Student: The binder covers a patch of beta sheet and adjoining loops on the iron-sulfur cluster assembly protein CyaY, from a Gammaproteobacteria bacterium.

The target sequence is: MTDTLTEQAFHALLDDLMFAIEDEVDTLDDDFDFDRTSGQLVITFPNTSQVIVSRQVVQQQLWVAAKSGGFHLTYEASDWVCQSTSERLWVLLARVFQEQWRADSTAFNHLT

The starting design, a helical minibinder of 76 residues, is: SNILTPEQEKKYEEAIAQAMKIKAKLEDHRAKEGKAATRELALKQAQKIRKVAEKNGFSRGHLEYLLAVGVDPYLQ

Predicted complex (target, then binder):
Amino acid sequence: MTDTLTEQAFHALLDDLMFAIEDEVDTLDDDFDFDRTSGQLVITFPNTSQVIVSRQVVQQQLWVAAKSGGFHLTYEASDWVCQSTSERLWVLLARVFQEQWRADSTAFNHLT
Amino acid sequence: SNILTPEQEKKYEEAIAQAMKIKAKLEDHRAKEGKAATRELALKQAQKIRKVAEKNGFSRGHLEYLLAVGVDPYLQ
Repeated sequence: MTDTLTEQAFHALLDDLMFAIEDEVDTLDDDFDFDRTSGQLVITFPNTSQVIVSRQVVQQQLWVAAKSGGFHLTYEASDWVCQSTSERLWVLLARVFQEQWRADSTAFNHLT
Repeated sequence: SNILTPEQEKKYEEAIAQAMKIKAKLEDHRAKEGKAATRELALKQAQKIRKVAEKNGFSRGHLEYLLAVGVDPYLQ
């Protein structure tokens, strides 16, 4: 059973997550690009593929749209957990970067 | 299952490339025709993407990715 958040608390959590994602990607030597729009973060990889991180306010879900599929995460016990894979957010993002960018990517590993 | 066969993976790569072309078309259309007209075109493009996903047996997650790449910024 997921925790219920106020809309304000949900947006604050997602804002902090998006900053953390950008900060981690900014530590990489490669030319990633970011585009921020109304609650959505688009990460463009140097190989031109994309990962899209968005918020679903009504469902109180974080969505990660990756080439391997769409992943829906709910806030459970102070973590974002993927409903379909049981992965925590940082584990999921580390895997997505390994699959979609480079198998030897270490992005997000220190956050797992 | 989100696992694609090799044939489906090839079709999926093609669909991703097409979604990126759709995105470029929608951005150009928005610059020329405005937001409301572009939303209508984006809805039509979304239906084409849904048909491609159905034809190829892509999962809901793969469809969501194609839509996110190609049209979602223009549906708001």

How should I read the effects of mutating the binder?

Tutor: As predictions. Every structure and outcome here is computed, with no experiment to confirm it.

Student: The first variant has E to S at position 9, I to M at 16 and Y to L at 65. E9 has no steady contact, I16 rests on target K67, and Y65 lies against target Q50, A65, A66 and K67, hydrogen bonding to Q50's backbone. Could this cost the binder some grip?

Tutor: Yes, the predicted grip loosens greatly, and no reliable pose emerges. Losing the well-connected tyrosine is a likely cause, though the three mutations cannot be separated.

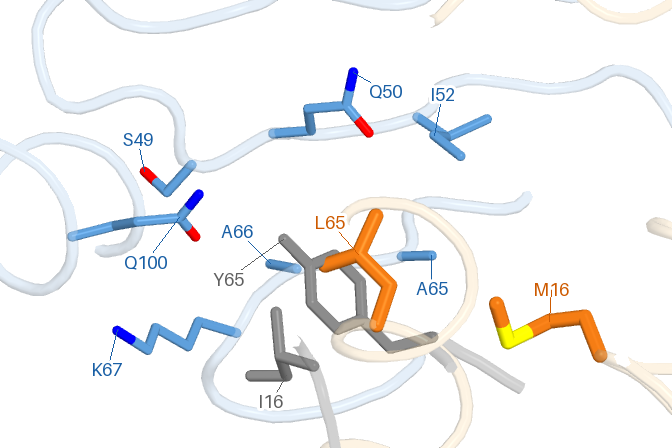
Y to L at 65 and I to M at 16, with old side chains gray, new ones orange, and target residues including Q50 and K67 blue. In every panel, a dashed line is a polar contact in that particular model; the description keeps to bonds found in a majority of the models.

Student: Does D to F at position 72, where the aspartate has no steady partner, improve on the starting affinity?

Tutor: Yes, predicted affinity is far better, making this the best design so far. F72 packs against target Q40 and W63, while binder M20 meets target Q50 and binder P73 gains a backbone hydrogen bond to target S38. An aromatic ring probably suits the tryptophan's flat face better than a carboxylate does.

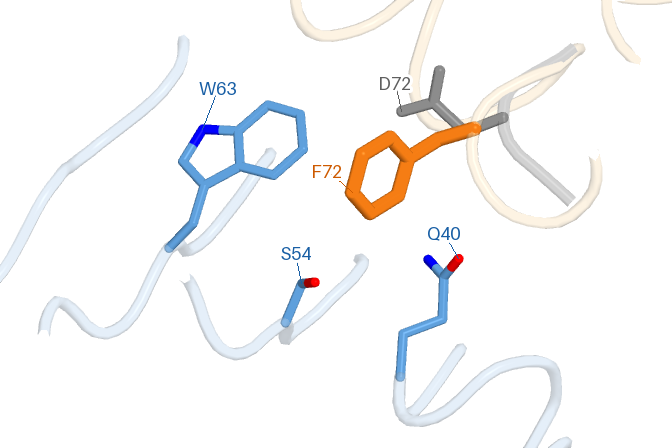
D to F at 72, with target Q40, S54 and W63.

Student: Binder M20 now leans on target Q50. With M to Q at position 20, does the binder become less sticky?

Tutor: Yes, it is modelled as less sticky, so methionine stays. Q20 hydrogen bonds to the backbone of target T48, which apparently does not repay the lost packing.

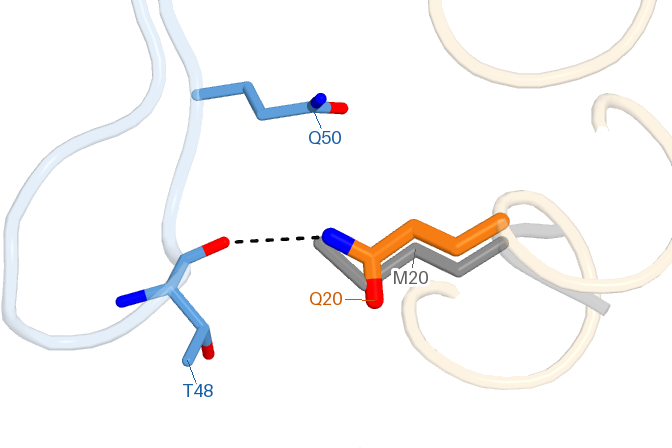
M to Q at 20, with target T48 and Q50.

Student: Binder E13 forms a salt bridge with target K67. Is E to D at position 13 beneficial, detrimental or neutral?

Tutor: Beneficial in the prediction, and it is carried forward. D13 keeps the bridge. The shorter side chain may hold its charge more favorably, but the contacts alone do not explain the gain.

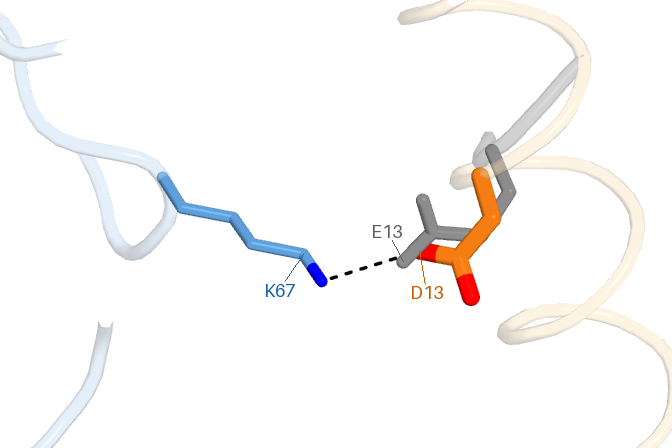
E to D at 13, beside target K67.

Student: Take R to M at position 30, K to Q at 51 and R to D at 60. R30 grazes target T37 and S38, and the others have no lasting contact. Is association disrupted?

Tutor: No, predicted association is promoted, and all three join the best design so far. None of the new residues holds a target contact. Reduced positive charge may help, but no single mutation can take the credit.

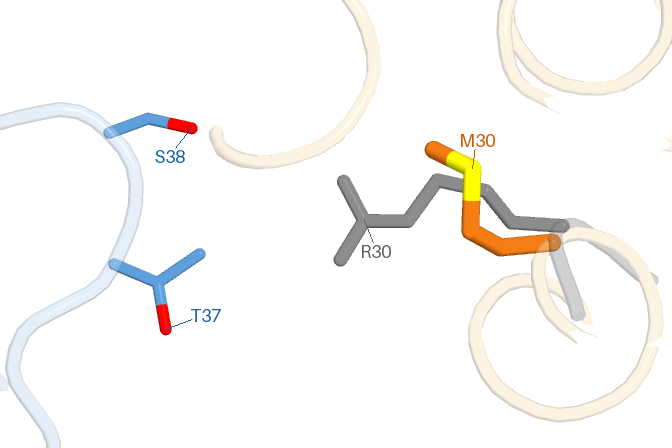
R to M at 30, with target T37 and S38.

Student: Could M to Q at position 20, H to T at 29 and Q to N at 76 cost some grip? M20 rests on target Q50, H29 has no steady partner, and Q76 brushes target S38.

Tutor: No, the computed grip stays about as before, and the set is not kept. Q20 again bonds to target T48's backbone, while T29 and N76 hold no contact. Why the earlier penalty for Q20 disappears is unclear.

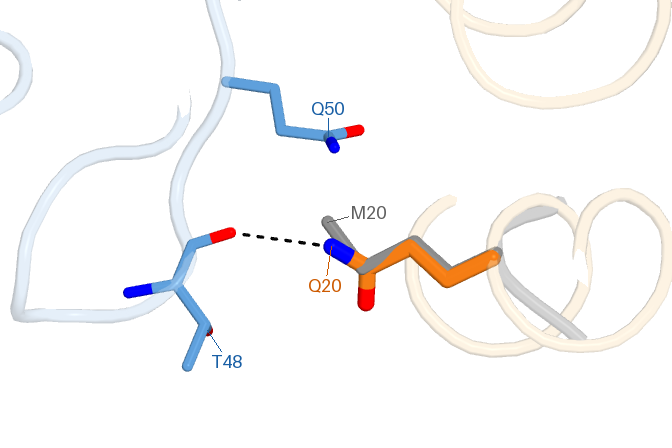
M to Q at 20, near target T48 and Q50.

Student: Binder E64, in the third helix, hydrogen bonds to target H72. Does E to R at position 64 give better affinity?

Tutor: No, predicted affinity is far poorer. R64 still bonds to H72 and lies against target W63, but binder A68 loses its packing on that tryptophan. A bulky positive side chain seems to fit badly here.

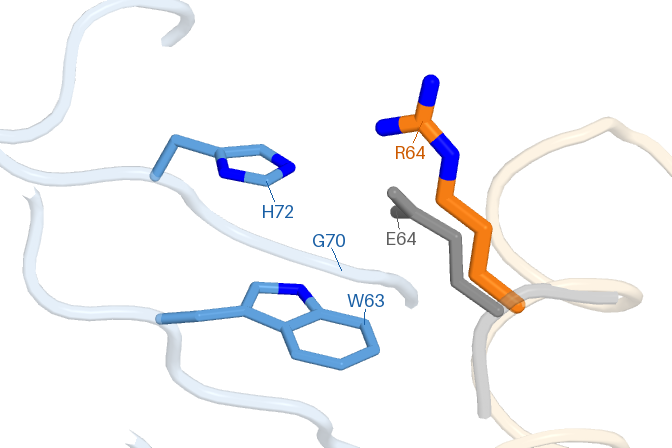
E to R at 64, with target W63, G70 and H72.

Student: Next come K to R at position 23, H to Q at 62 and Y to R at 65. K23 skims target V42 and Q50, H62 skims target K67 and S68, and Y65 sits against target Q50 and A65 through K67. Is the binder less sticky?

Tutor: Yes, far less by prediction, with no dependable pose. Suspicion again falls on replacing Y65, although the other mutations may contribute.

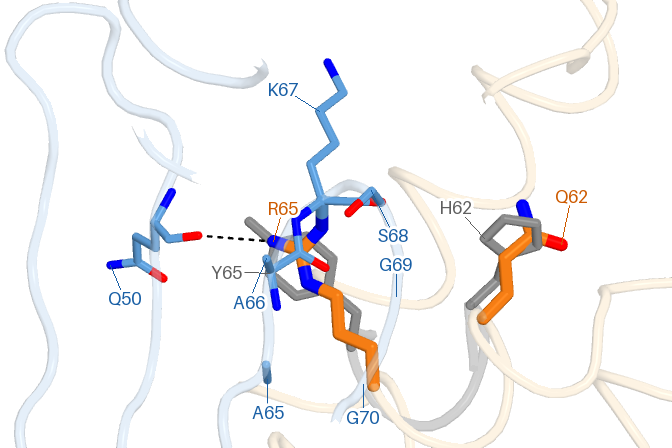
Y to R at 65 and H to Q at 62, with target residues including Q50, K67 and S68.

Student: Choose a label for Y to F at position 12, E to D at 64 and F to I at 72. Y12 packs against target K67 and bonds to its backbone, E64 bonds to target H72, and F72 rests on target W63.

Tutor: Strongly detrimental, as computed. The binder cannot be placed with confidence. Removing a hydroxyl, shortening an acid and losing a ring could each weaken a contact, but their shares are unknown.

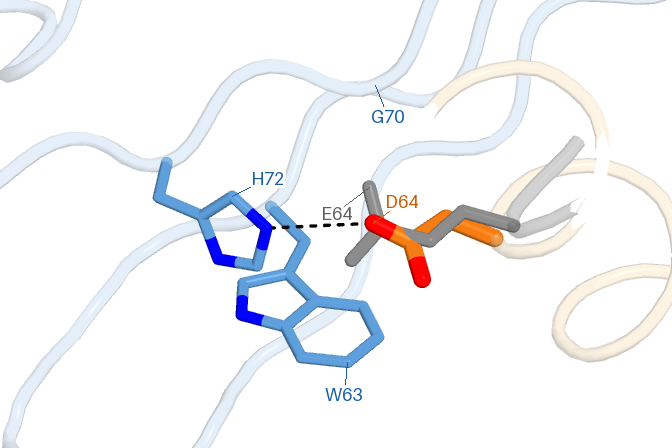
E to D at 64, with target W63, G70 and H72.

Student: Do Y to D at position 12, K to Q at 23 and A to N at 68 disrupt association? Y12 holds target K67, K23 grazes target V42 and Q50, and A68 nestles against target I52 and W63.

Tutor: Yes, predicted association is severely disrupted, leaving no trustworthy pose. Losing the ring at 12 or pushing a larger polar group into the hydrophobic spot at 68 could be responsible.

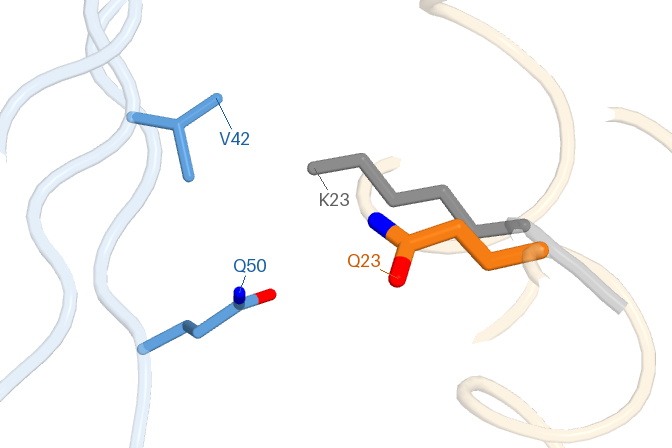
K to Q at 23, laid onto the earlier design's pose, with target V42 and Q50.

Student: Binder K25, in the first helix, has no steady target contact. Could K to Y at position 25 loosen the grip?

Tutor: No, the modelled grip is about the same, and lysine stays. The tyrosine finds no partner either, so a ring probably needs a surface within reach to help.

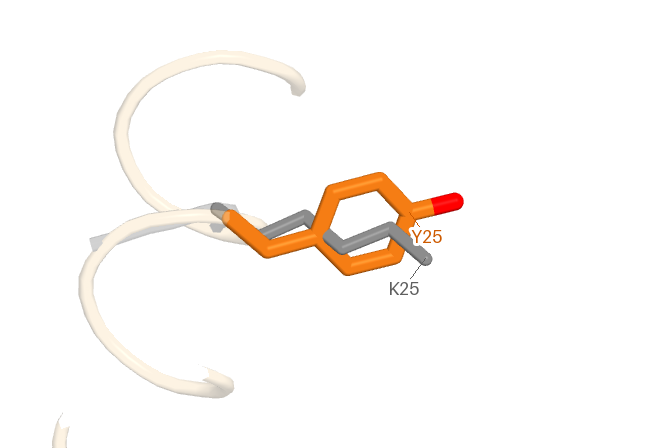
K to Y at 25, with no target residue close enough to draw.

Student: Binder K21 also lacks a partner. Does K to I at position 21 beat the best design so far on affinity?

Tutor: No, expected affinity is about equal, and the mutation is dropped. I21 likewise stays off the target, which may be why.

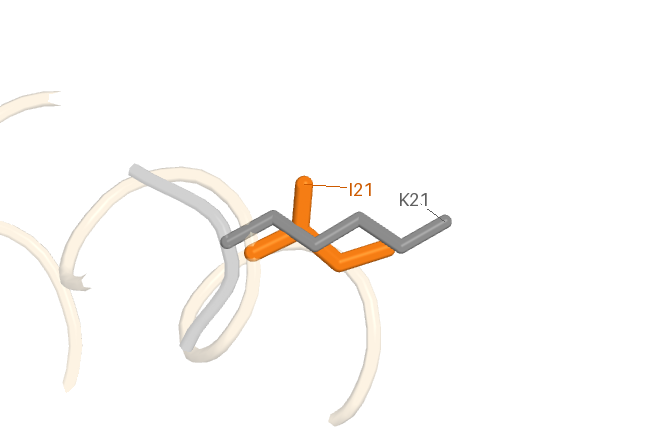
K to I at 21, with no target residue near enough to show.

Student: Binder E9 only brushes target K67. With E to Q at position 9, is the binder less sticky?

Tutor: Yes, less sticky in the prediction. Q9 brushes K67 too, so the loss may come from charge: an acid can attract a lysine without a close salt bridge.

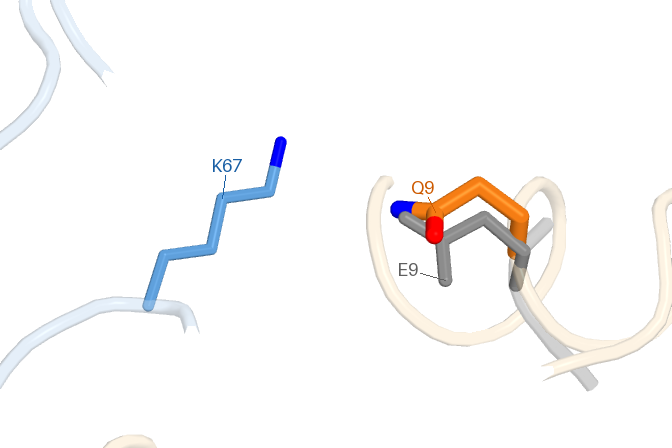
E to Q at 9, beside target K67.

Student: Which label fits E to K at position 64, replacing the glutamate that bonds to target H72?

Tutor: Detrimental, by prediction. K64 loses that bond and only grazes target W63. Arginine keeps the bond and also fares badly, which suggests that positive charge is unwelcome here.

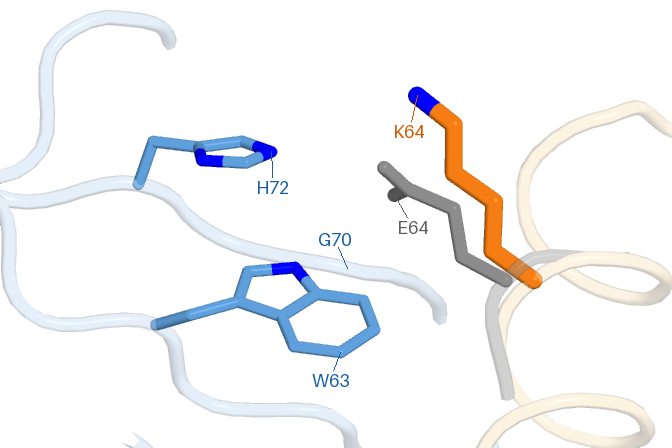
E to K at 64, with target W63, G70 and H72.

Student: Consider K to Q at position 23, E to K at 27 and A to K at 36. Of the old residues, only K23 reaches the target, lightly, at V42 and Q50. Is association disrupted?

Tutor: No, computed association is essentially unaffected, and the set is not adopted. Q23 hydrogen bonds to target Q50, K27 skims target D35, and binder P73 settles against target T37. Binder M20 loses its packing on Q50, so gains and losses may cancel.

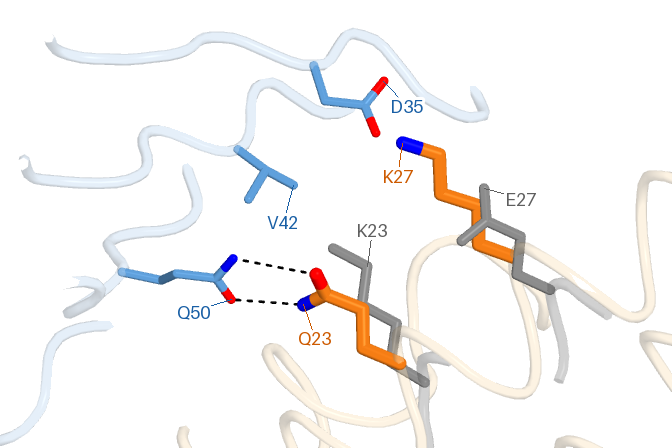
K to Q at 23 and E to K at 27, with target D35, V42 and Q50.

Student: Could Q to N at position 76 alone cost some grip? This loop glutamine just reaches target S38.

Tutor: No, the predicted grip stays much as before, and Q76 remains. N76 gives up the light contact, which presumably contributes little.

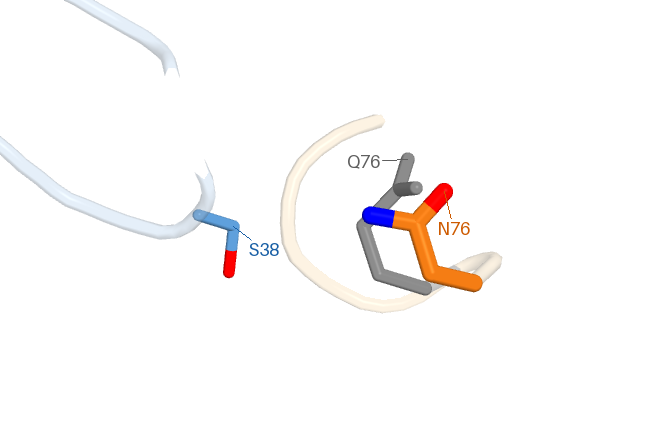
Q to N at 76, with target S38.

Student: Binder F72 lies on target W63. Does F to K at position 72 give better affinity?

Tutor: No, modelled affinity is poorer. K72 still packs against W63, but a flexible, charged chain is probably a weaker match than a ring. That also fits phenylalanine's advantage over the original aspartate.

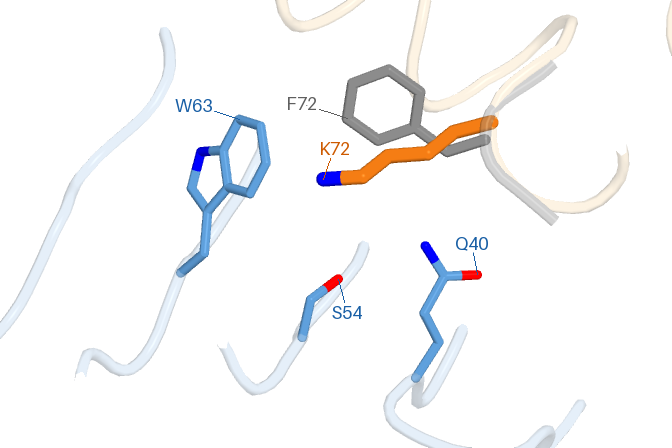
F to K at 72, with target Q40, S54 and W63.

Student: With Y to E at position 65 alone, is the binder less sticky? The tyrosine bonds to target Q50's backbone and packs against target Q50, A65, A66 and K67.

Tutor: Yes, it is predicted to be far less sticky, with no reliable pose. This isolates position 65, where glutamate presumably cannot replace the ring's broad packing or its well-placed hydroxyl.

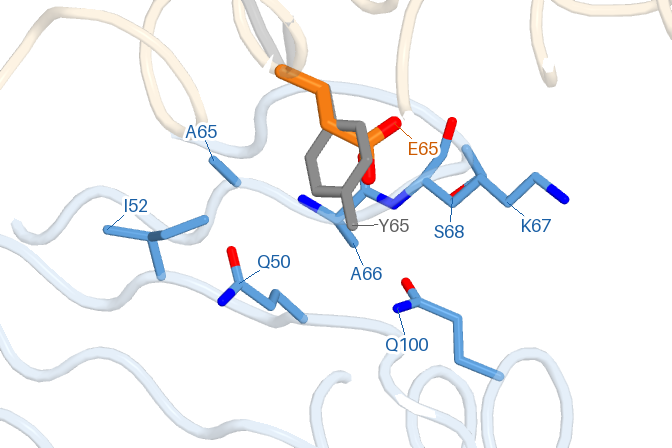
Y to E at 65, laid onto the earlier design's pose, with target residues including Q50, A65, A66 and K67.

Student: Which design is best overall?

Tutor: The one combining E to D at position 13, R to M at 30, K to Q at 51, R to D at 60 and D to F at 72. Its predicted binding is far better than the starting design's, and its interface is modelled with confidence.

Its sequence is: SNILTPEQEKKYDEAIAQAMKIKAKLEDHMAKEGKAATRELALKQAQKIRQVAEKNGFSDGHLEYLLAVGVFPYLQ

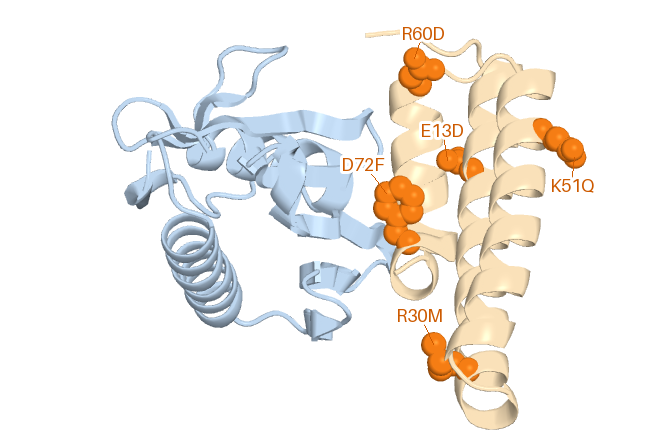
The final complex, with the target pale blue, the binder pale orange, and side chains that differ from the start as orange spheres.

Student: So what does this target want from a binder?

Tutor: The predictions favor a third helix with tyrosine at 65 against target Q50 and A65 through K67, phenylalanine at 72 on target W63, and glutamate at 64 bonding to target H72. In that helix, the small A68 fits against target I52 and W63, and P73's backbone bonds to target S38, though neither position is tested alone.

On the first helix, they favor acids near target K67, with glutamate at 9 and aspartate at 13. Binder Y12 and I16 also pack against that lysine, but are only changed alongside other residues. Methionine at 20, on target Q50, is a more tentative preference.

They argue against replacing Y65, putting a positive charge at 64, putting a charged residue at 72, or neutralizing E9. Hydrophobic side chains away from the target, as at 21 and 25, bring no predicted gain.